The target is gluconate 5-dehydrogenase from Pseudomonadota.

Target sequence: MFDLTGKTALVTGSGRGLGFEMAKGLAGAGAHVLVNGRDEVHAAAAVTRIQESGGSAEALVFDVAKNEQRLAALASIESAPGRLDILINNVGMRDRRSVDEISADDYQALLQVNLTSAFVLAREAAKLMRRRQWGRIINMSALASALGLVHGPSYASSKGGLEALTRMLATALGPDGITVNAISPGFFATETNAEMVADQALGEKLRNRTALGRWGVPHEIAGAAVFLASEEAAYVTGQVLTVDGGCEAHF

Starting minibinder sequence: DLEEKYGENALDYALELQEEEAYNFDEEYDAAKKEIAKKVKEIVEEAGGDKEKLKELADEFLKYLEENGYSENLVEFAAVMAYAHLN

Modelled complex:
């Protein structure tokens, strides 16, 4: 159950943080994981850490914001290993400028990273997934929009658009045996959050803001990714799975 | 006013900071976060539970970061860490 042996997965922005933990979880379930980042050194280090845990991984370095690189990356996957079964769109950027401050060009630039990249990668991945009539696409959304604390119009548009795209792709790609879902993550104790996790005052605030009264641990976001990527999730599509220790519900 | 922005909403900004990890990171950013966290801990200890002293020291540190070209994410991180102790 939840066995990903024989599957190839791409996780964008997986050199660290939630992306790394999901990549490591998929590899731990038997998938061969393509670790994405813009920096060869960081991607290679993440690959080594997955391999040291007994997983299978390799680096696929490209900038999700650049369409030429998105297309080349998928063409590379098509060449070798010749399959892509699982796509996690995890890269996200913020722009905190107000309605009156952000330029149209900068608004569009953020959408290239957060929204257009996810669409193009999903479309190209679906071409490969159709060959086996099987696929899993997972888009990383943001809990901040549910909490009413979205800062900046381009960021808000990108995450709202990503959830709408999730539903649209689920409908369009379902006949091809492809499910499309989103994860909305809460607070996780990853390596990149170590300083915040260690802070007593933030710990007290988090205990009061979540039903579970704690930070999530890495395997708890990895487990959600593994579930949505599994055969056992075959009837789950078009959904946003909130993994937040009850933060949204506790509101 | 940084305290007004971050003090009551520290967790909301911490959640947003967590999200940007895949795109705008490097070793220099990570190193700066560690140094900032260390400095905030020192400021909290120096204040000794005196909230007025804590605010004064935190405001001085955040102004230093802004004036020395630290990214908005690093200033936000420092504010989240420091102002969480005021509330």
């Amino acid at each position: 159950m939840f066995d990903l042996t024989g599957k190839t997965a791409l996780v964008t922005g997986s050199g660290r943080g939630l992306g790394f933990e999901m990549a490591k979880g998929l590899a731990g379930a038997g998938a061969h994981v393509l670790v994405n980042g813009r920096d060869e050194v960081h991607a290679a280090a993440a690959v080594t850490r997955i391999q040291e845990s007994g997983g299978s991984a390799e680096a696929l370095v490209f900038d999700v914001a650049k369409n030429e690189q998105r297309l080349a990356a998928l063409a590379s996957i098509e060449s070798a290993p010749g399959r892509l079964d699982i796509l996690i769109n995890n890269v996200g950027m913020r722009d905190r400028r107000s309605v009156d401050e952000i330029s149209a060009d900068d608004y569009q630039a953020l959408l290239q990273v957060n929204l257009t990249s996810a669409f193009v990668l999903a479309r190209e991945a679906a071409k490969l997934m159709r060959r086996r009539q099987w696929g899993r696409i997972i888009n990383m959304s943001a809990l901040a929009s549910a909490l009413g604390l979205v800062h900046g119009p381009s960021y808000a548009s990108s995450k709202g658009g990503l959830e709408a795209l999730t539903r649209m792709l689920a409908t369009a790609l379902g006949p091809d045996g492809i499910t499309v879902n989103a994860i909305s993550p809460g607070f996780f104790a990853t390596e990149t959050n170590a300083e915040m996790v260690a802070d007593q005052a933030l710990g007290e605030k988090l205990r009061n803001r979540t039903a579970l009264g704690r930070w999530g641990v890495p395997h708890e976001i990895a487990g959600a990714a593994v579930f949505l990527a599994s055969e056992e999730a075959a009837y789950v599509t078009g959904q946003v799975l909130t993994v937040d220790g009850g933060c949204e519900a506790h509101f | 006013d940084l305290e007004e922005k971050y003090g009551e909403n520290a967790l909301d900004y911490a959640l947003e900071l967590q999200e940007e990890e895949a795109y705008n990171f490097d070793e220099e950013y990570d190193a700066a976060k560690k140094e900032i966290a260390k400095k905030v801990k020192e400021i909290v200890e120096e204040a000794g539970g005196d909230k007025e002293k804590l605010k004064e020291l935190a405001d001085e540190f955040l102004k230093y970061l802004e004036e020395n070209g630290y990214s908005e994410n690093l200033v936000e991180f420092a504010a989240v860490m420091a102002y969480a102790h005021l509330n």

All structures and binding outcomes here are predictions, with no measurements behind them.

## Variant 1

The edit p.Leu17Phe enlarges a residue in the binder's second helix that rests on target Met196. The variant ranks level with its parent, the starting design, and is not kept. Phenylalanine meets the same methionine, so the ring seems to add little.

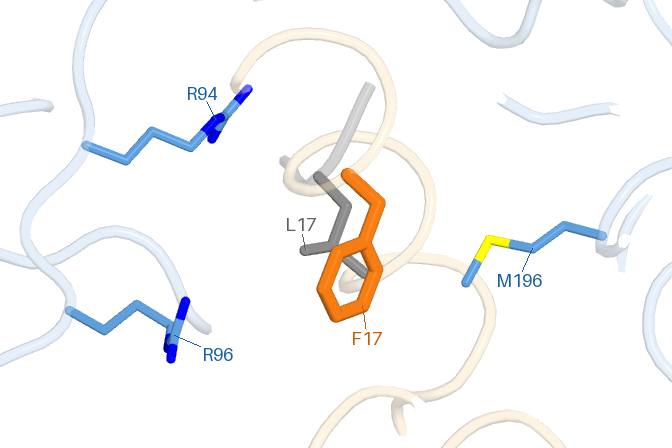
The edit p.Leu17Phe, with the old side chain gray, the new one orange, and target Arg94, Arg96 and Met196 blue. The close-ups each come from a single predicted structure, whose polar contacts are dashed; the description keeps to bonds found in a majority of the models.

## Variant 2

In p.Ala10Pro/p.Glu20Ser/p.Phe25Pro/p.Phe61Tyr, the outgoing Glu20 forms a salt bridge with target Arg94, and Phe25 leans on target Arg16. Binder Ala10 only grazes the target, and Phe61 has no lasting contact. The result ranks far worse. No reliable binding pose emerges; proline may disrupt the helix at position 10, but the four effects cannot be separated.

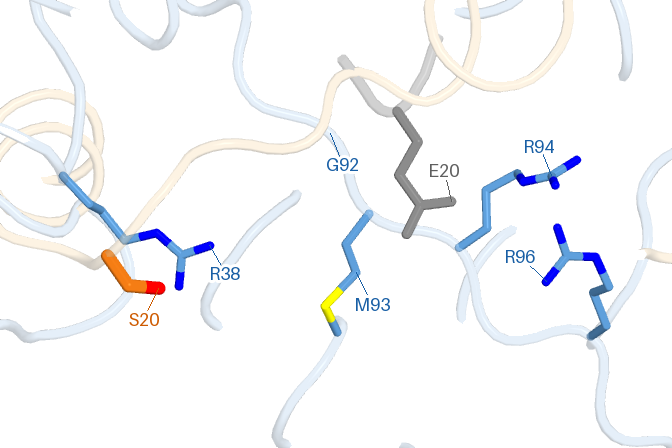
The edit p.Glu20Ser, overlaid on the parent's pose, near target Met93, Arg94 and Arg96.

## Variant 3

The pair p.Asn24Leu/p.Phe77Ile replaces an asparagine skimming target Arg38 and Met93, and a fifth-helix phenylalanine lying against target Glu195 and Met196. It ranks worse than the parent. Binder Leu24 makes little contact, while Ile77 keeps target Met196 but loses Glu195. Reduced packing may be the cost, though neither edit is tested alone.

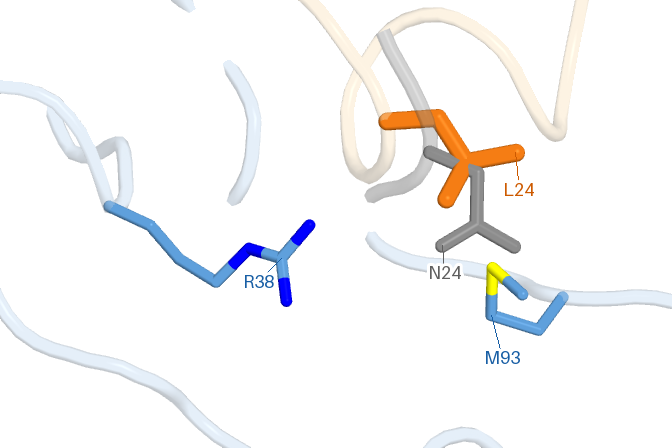
The edit p.Asn24Leu beside target Arg38 and Met93.

## Variant 4

With p.Phe77Tyr, the same ring over target Glu195 and Met196 acquires a hydroxyl. The ranking hardly moves, and the parent stays. Tyrosine also keeps only Met196, so losing Glu195 is unlikely to explain variant 3 by itself.

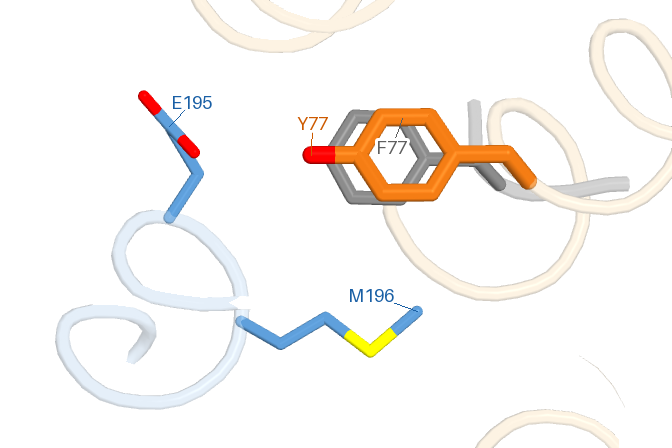
The edit p.Phe77Tyr with target Glu195 and Met196.

## Variant 5

Next comes p.Leu17Val/p.Ala37Lys/p.Glu72Tyr/p.Ala84Leu. In the parent, Leu17 touches target Met196, Ala37 touches target Glu195, Glu72 pairs with target Arg96, and Ala84 nestles against target Leu202 and Lys205. This combination ranks far worse and cannot be placed reliably on the target. Larger side chains may crowd the two alanine sites, although no single edit can be blamed.

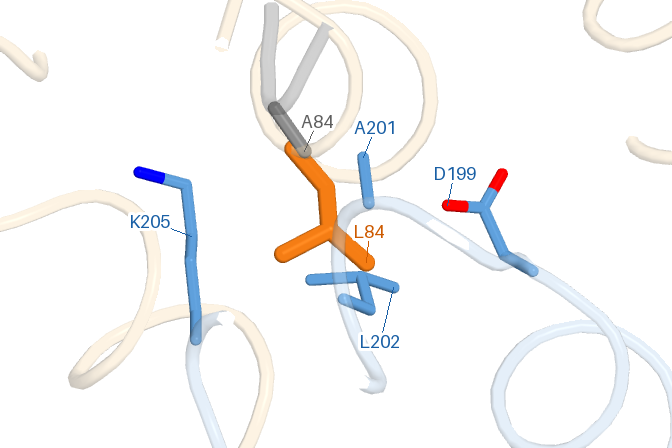
The edit p.Ala84Leu, overlaid on the parent's pose, near target Ala201, Leu202 and Lys205.

## Variant 6

The edit p.Ala10Ser adds a hydroxyl where the binder brushes target Leu202 and Lys205. Ranking about the same, it is set aside. Serine touches those residues just as lightly, suggesting that this peripheral site tolerates a small polar group.

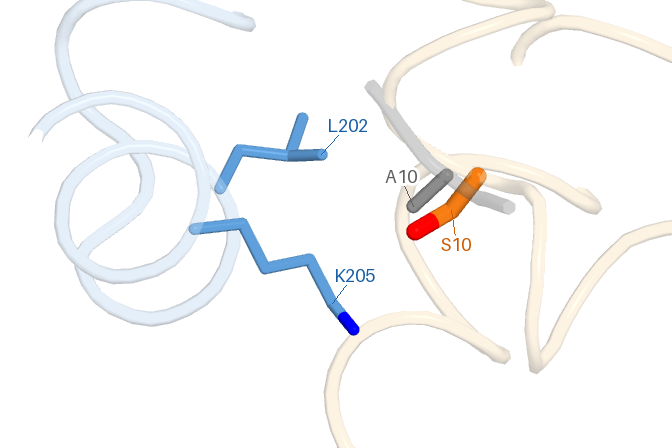
The edit p.Ala10Ser beside target Leu202 and Lys205.

## Variant 7

In a binder loop, p.Phe25Gly removes the ring lying against target Arg16. The variant ranks better and becomes the parent. Glycine scarcely reaches Arg16, so the contacts do not explain the gain. Its backbone freedom may let the loop settle more comfortably.

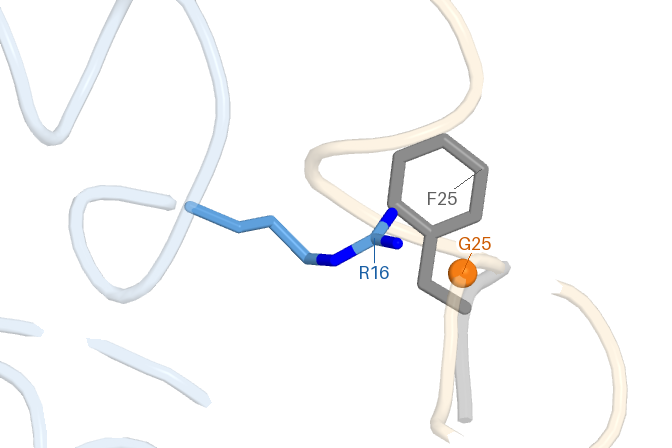
The edit p.Phe25Gly next to target Arg16.

## Variant 8

The edit p.Glu72Trp puts a bulky aromatic in place of a fifth-helix glutamate touching target Arg96. It ranks worse, even though tryptophan spreads across target Arg94, Asp95 and Arg96. An acid probably suits this arginine-rich patch better than extra contact area does.

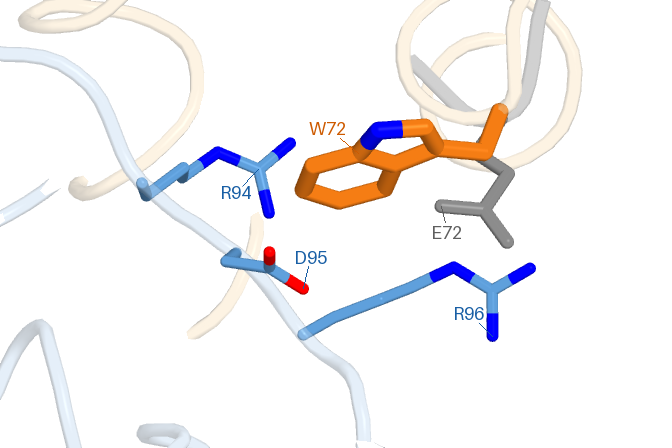
The edit p.Glu72Trp with target Arg94, Asp95 and Arg96.

## Variant 9

With p.Glu20Thr, the binder gives up a glutamate that lies against target Met93 and Arg94 and, in this parent, forms a salt bridge with Arg96. The ranking is essentially unchanged, so the parent stands. Threonine preserves the packing without the charge, implying that the bridge is dispensable.

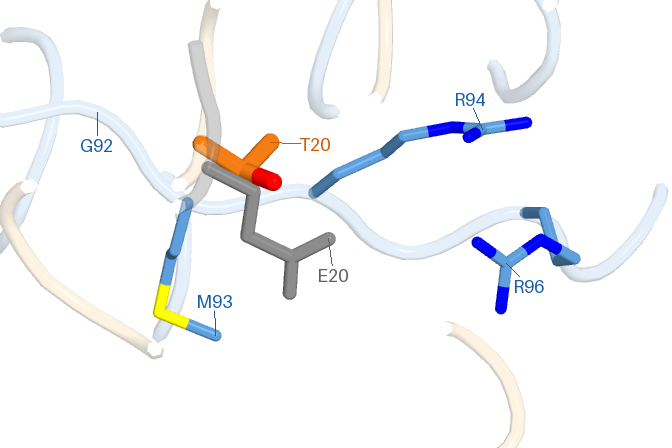
The edit p.Glu20Thr near target Met93, Arg94 and Arg96.

## Variant 10

The edit p.Glu19Ser shortens a second-helix residue that hydrogen-bonds to target Tyr155, packs against it and pairs with target Lys159. Variant and parent rank alike, and the edit is dropped. Serine retains only the hydrogen bond. Perhaps the salt bridge barely repays the cost of stripping water from glutamate.

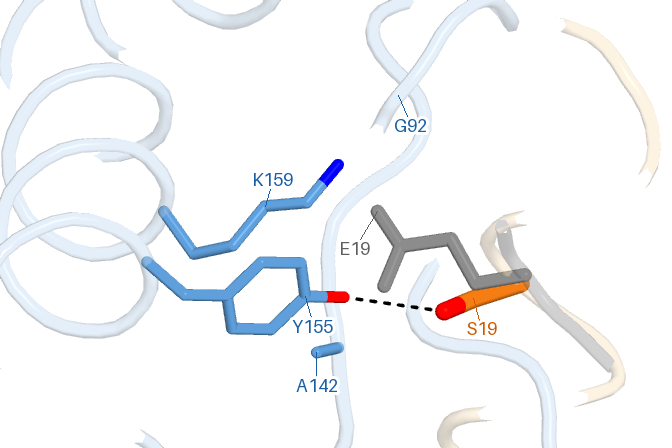
The edit p.Glu19Ser with target Tyr155 and Lys159.

## Variant 11

The pair p.Leu11Gln/p.Tyr23Gln alters both ends of the second helix. Binder Leu11 sits against target Phe187, Lys205, Leu206 and Arg209. Binder Tyr23 hydrogen-bonds to target Arg38 and Asp63 and lies among Val64, Val91, Met93 and Val113. Together the edits rank worse.

Binder Gln11 loses target Leu206, while Gln23 keeps only target Val91 and adds a hydrogen bond to the Gly92 backbone. Both sites probably favor hydrophobic packing, though their shares of the loss are unknown.

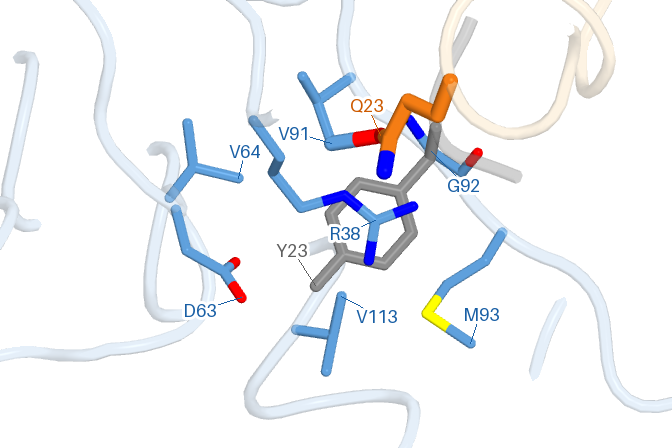
The edit p.Tyr23Gln among target Arg38, Asp63, Val91, Met93 and Val113.

## Variant 12

The set p.Leu17Lys/p.Glu19Leu/p.Glu20Asp/p.Asn73His changes the glutamates paired with target Lys159 and Arg96, a leucine now just brushing target Arg94 and Arg96, and an asparagine hydrogen-bonded to Arg96. The outcome is a worse ranking.

Binder Lys17 makes little contact, Leu19 trades its polar partners for target Ala142, Asp20 pairs with target Arg94, and His73 has no stable partner. Binder Glu16 also shifts its salt bridge from target Arg94 to Arg96. Disturbing this polar network may account for the decline.

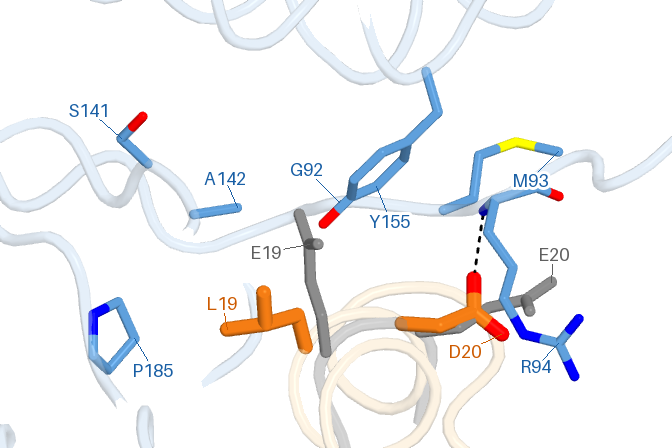
The edits p.Glu19Leu/p.Glu20Asp near target Met93, Arg94, Ala142 and Tyr155.

## Variant 13

In p.Glu19Ala/p.Glu20Thr/p.Asn24Tyr/p.Asp26Ser, the same glutamates change along with binder Asn24, which now hydrogen-bonds to target Arg38, and Asp26, which skims target Arg16 and His42. This variant ranks better, and all four edits pass into the parent.

Binder Tyr24 packs against target Met93 and Arg94 and hydrogen-bonds to the latter's backbone, while the Ser26 backbone bonds to target Arg16. Binder Thr20 rests on target Gly92 and Met93, and Ala19 hardly touches anything. Since p.Glu20Thr alone is neutral, the gain probably involves the other edits, with the tyrosine a plausible but unproven contributor.

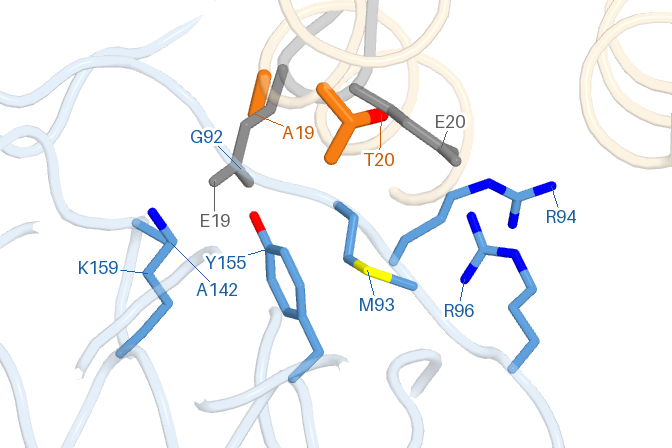
The edits p.Glu19Ala/p.Glu20Thr near target Gly92, Met93, Tyr155 and Lys159.

## Variant 14

The edits are p.Gly7Asn/p.Leu15Ala/p.Glu16Ile/p.Ala84Asp. The binder's Gly7 backbone bonds to target Lys205, and Leu15 fits against target Leu143, Gly186 and Phe187. Binder Glu16 pairs with target Arg94 and Arg96 and hydrogen-bonds to His151, while Ala84 meets target Ala201, Leu202 and Lys205.

The variant ranks far worse, leaving no trustworthy pose to inspect. Shrinking a hydrophobic anchor, removing salt bridges and adding charge at a snug site could each contribute.

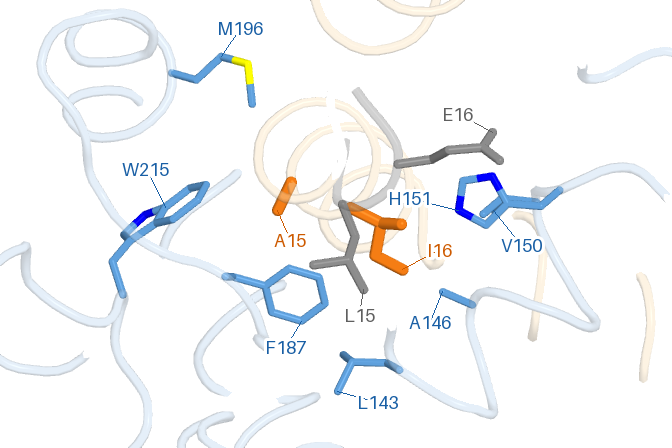
The edits p.Leu15Ala/p.Glu16Ile, overlaid on the parent's pose, near target Leu143, His151 and Phe187.

## Variant 15

With p.Ala10Thr/p.Tyr13Leu, the binder replaces an alanine now resting on target Lys205 and a tyrosine against target Arg96 and Val150. The pair ranks better and is carried forward. Binder Thr10 only grazes Lys205, Leu13 keeps Arg96, and binder Leu17 gains packing against target Arg94. The helix may seat more comfortably, but the contacts offer no clear explanation.

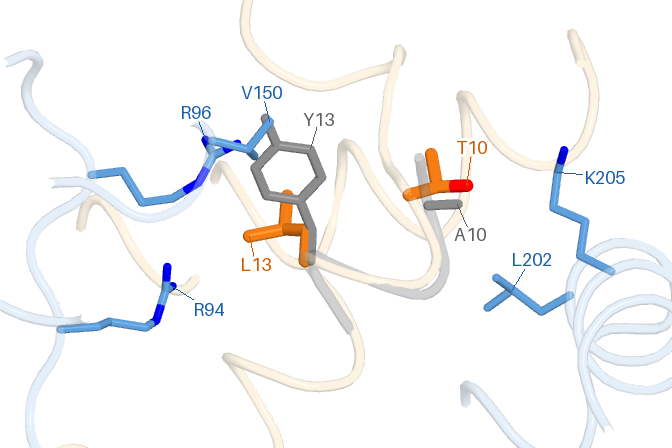
The edits p.Ala10Thr/p.Tyr13Leu with target Arg94, Arg96, Val150 and Lys205.

## What the predictions favor

The best design is variant 15, which ranks far better than the start and has a confidently modelled interface. It carries p.Ala10Thr/p.Tyr13Leu/p.Glu19Ala/p.Glu20Thr/p.Asn24Tyr/p.Phe25Gly/p.Asp26Ser.

Final sequence: DLEEKYGENTLDLALELQATEAYYGSEEYDAAKKEIAKKVKEIVEEAGGDKEKLKELADEFLKYLEENGYSENLVEFAAVMAYAHLN

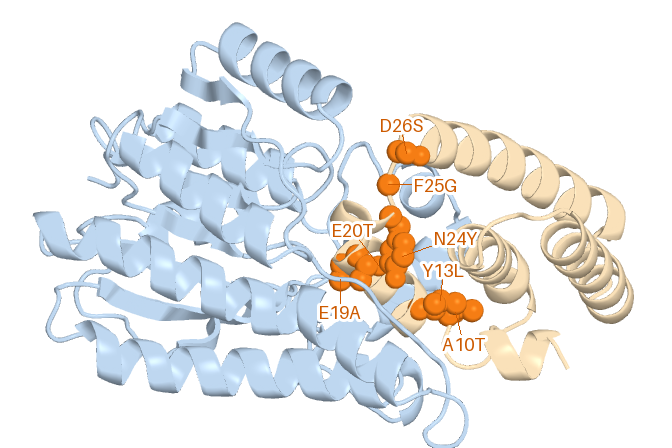
The final complex, with the target pale blue, the binder pale orange and side chains that differ from the start as orange spheres.

The binder's second helix carries much of the modelled interface. The predictions favor leucines at binder positions 11 and 15 against target Phe187, and tyrosines at 23 and 24 around target Met93, though this evidence comes from combined edits. Binder Gln18, never edited, hydrogen-bonds to target Asn193 and nearby backbone. Facing target Arg94 and Arg96, the favored design keeps acidic or polar groups: Glu16, Glu72, Asn73 and Glu76. Its fifth helix also lays Phe77, Val80, Met81 and a small Ala84 along the target's Met196 and Leu202 surface.

Glycine is favored over phenylalanine at binder position 25, and positions 19 and 20 accept small, uncharged residues. The predictions argue against tryptophan at 72 and, less certainly, against proline in the second helix, polar or truncated replacements for the hydrophobic anchors, and bulk or charge at 37 and 84.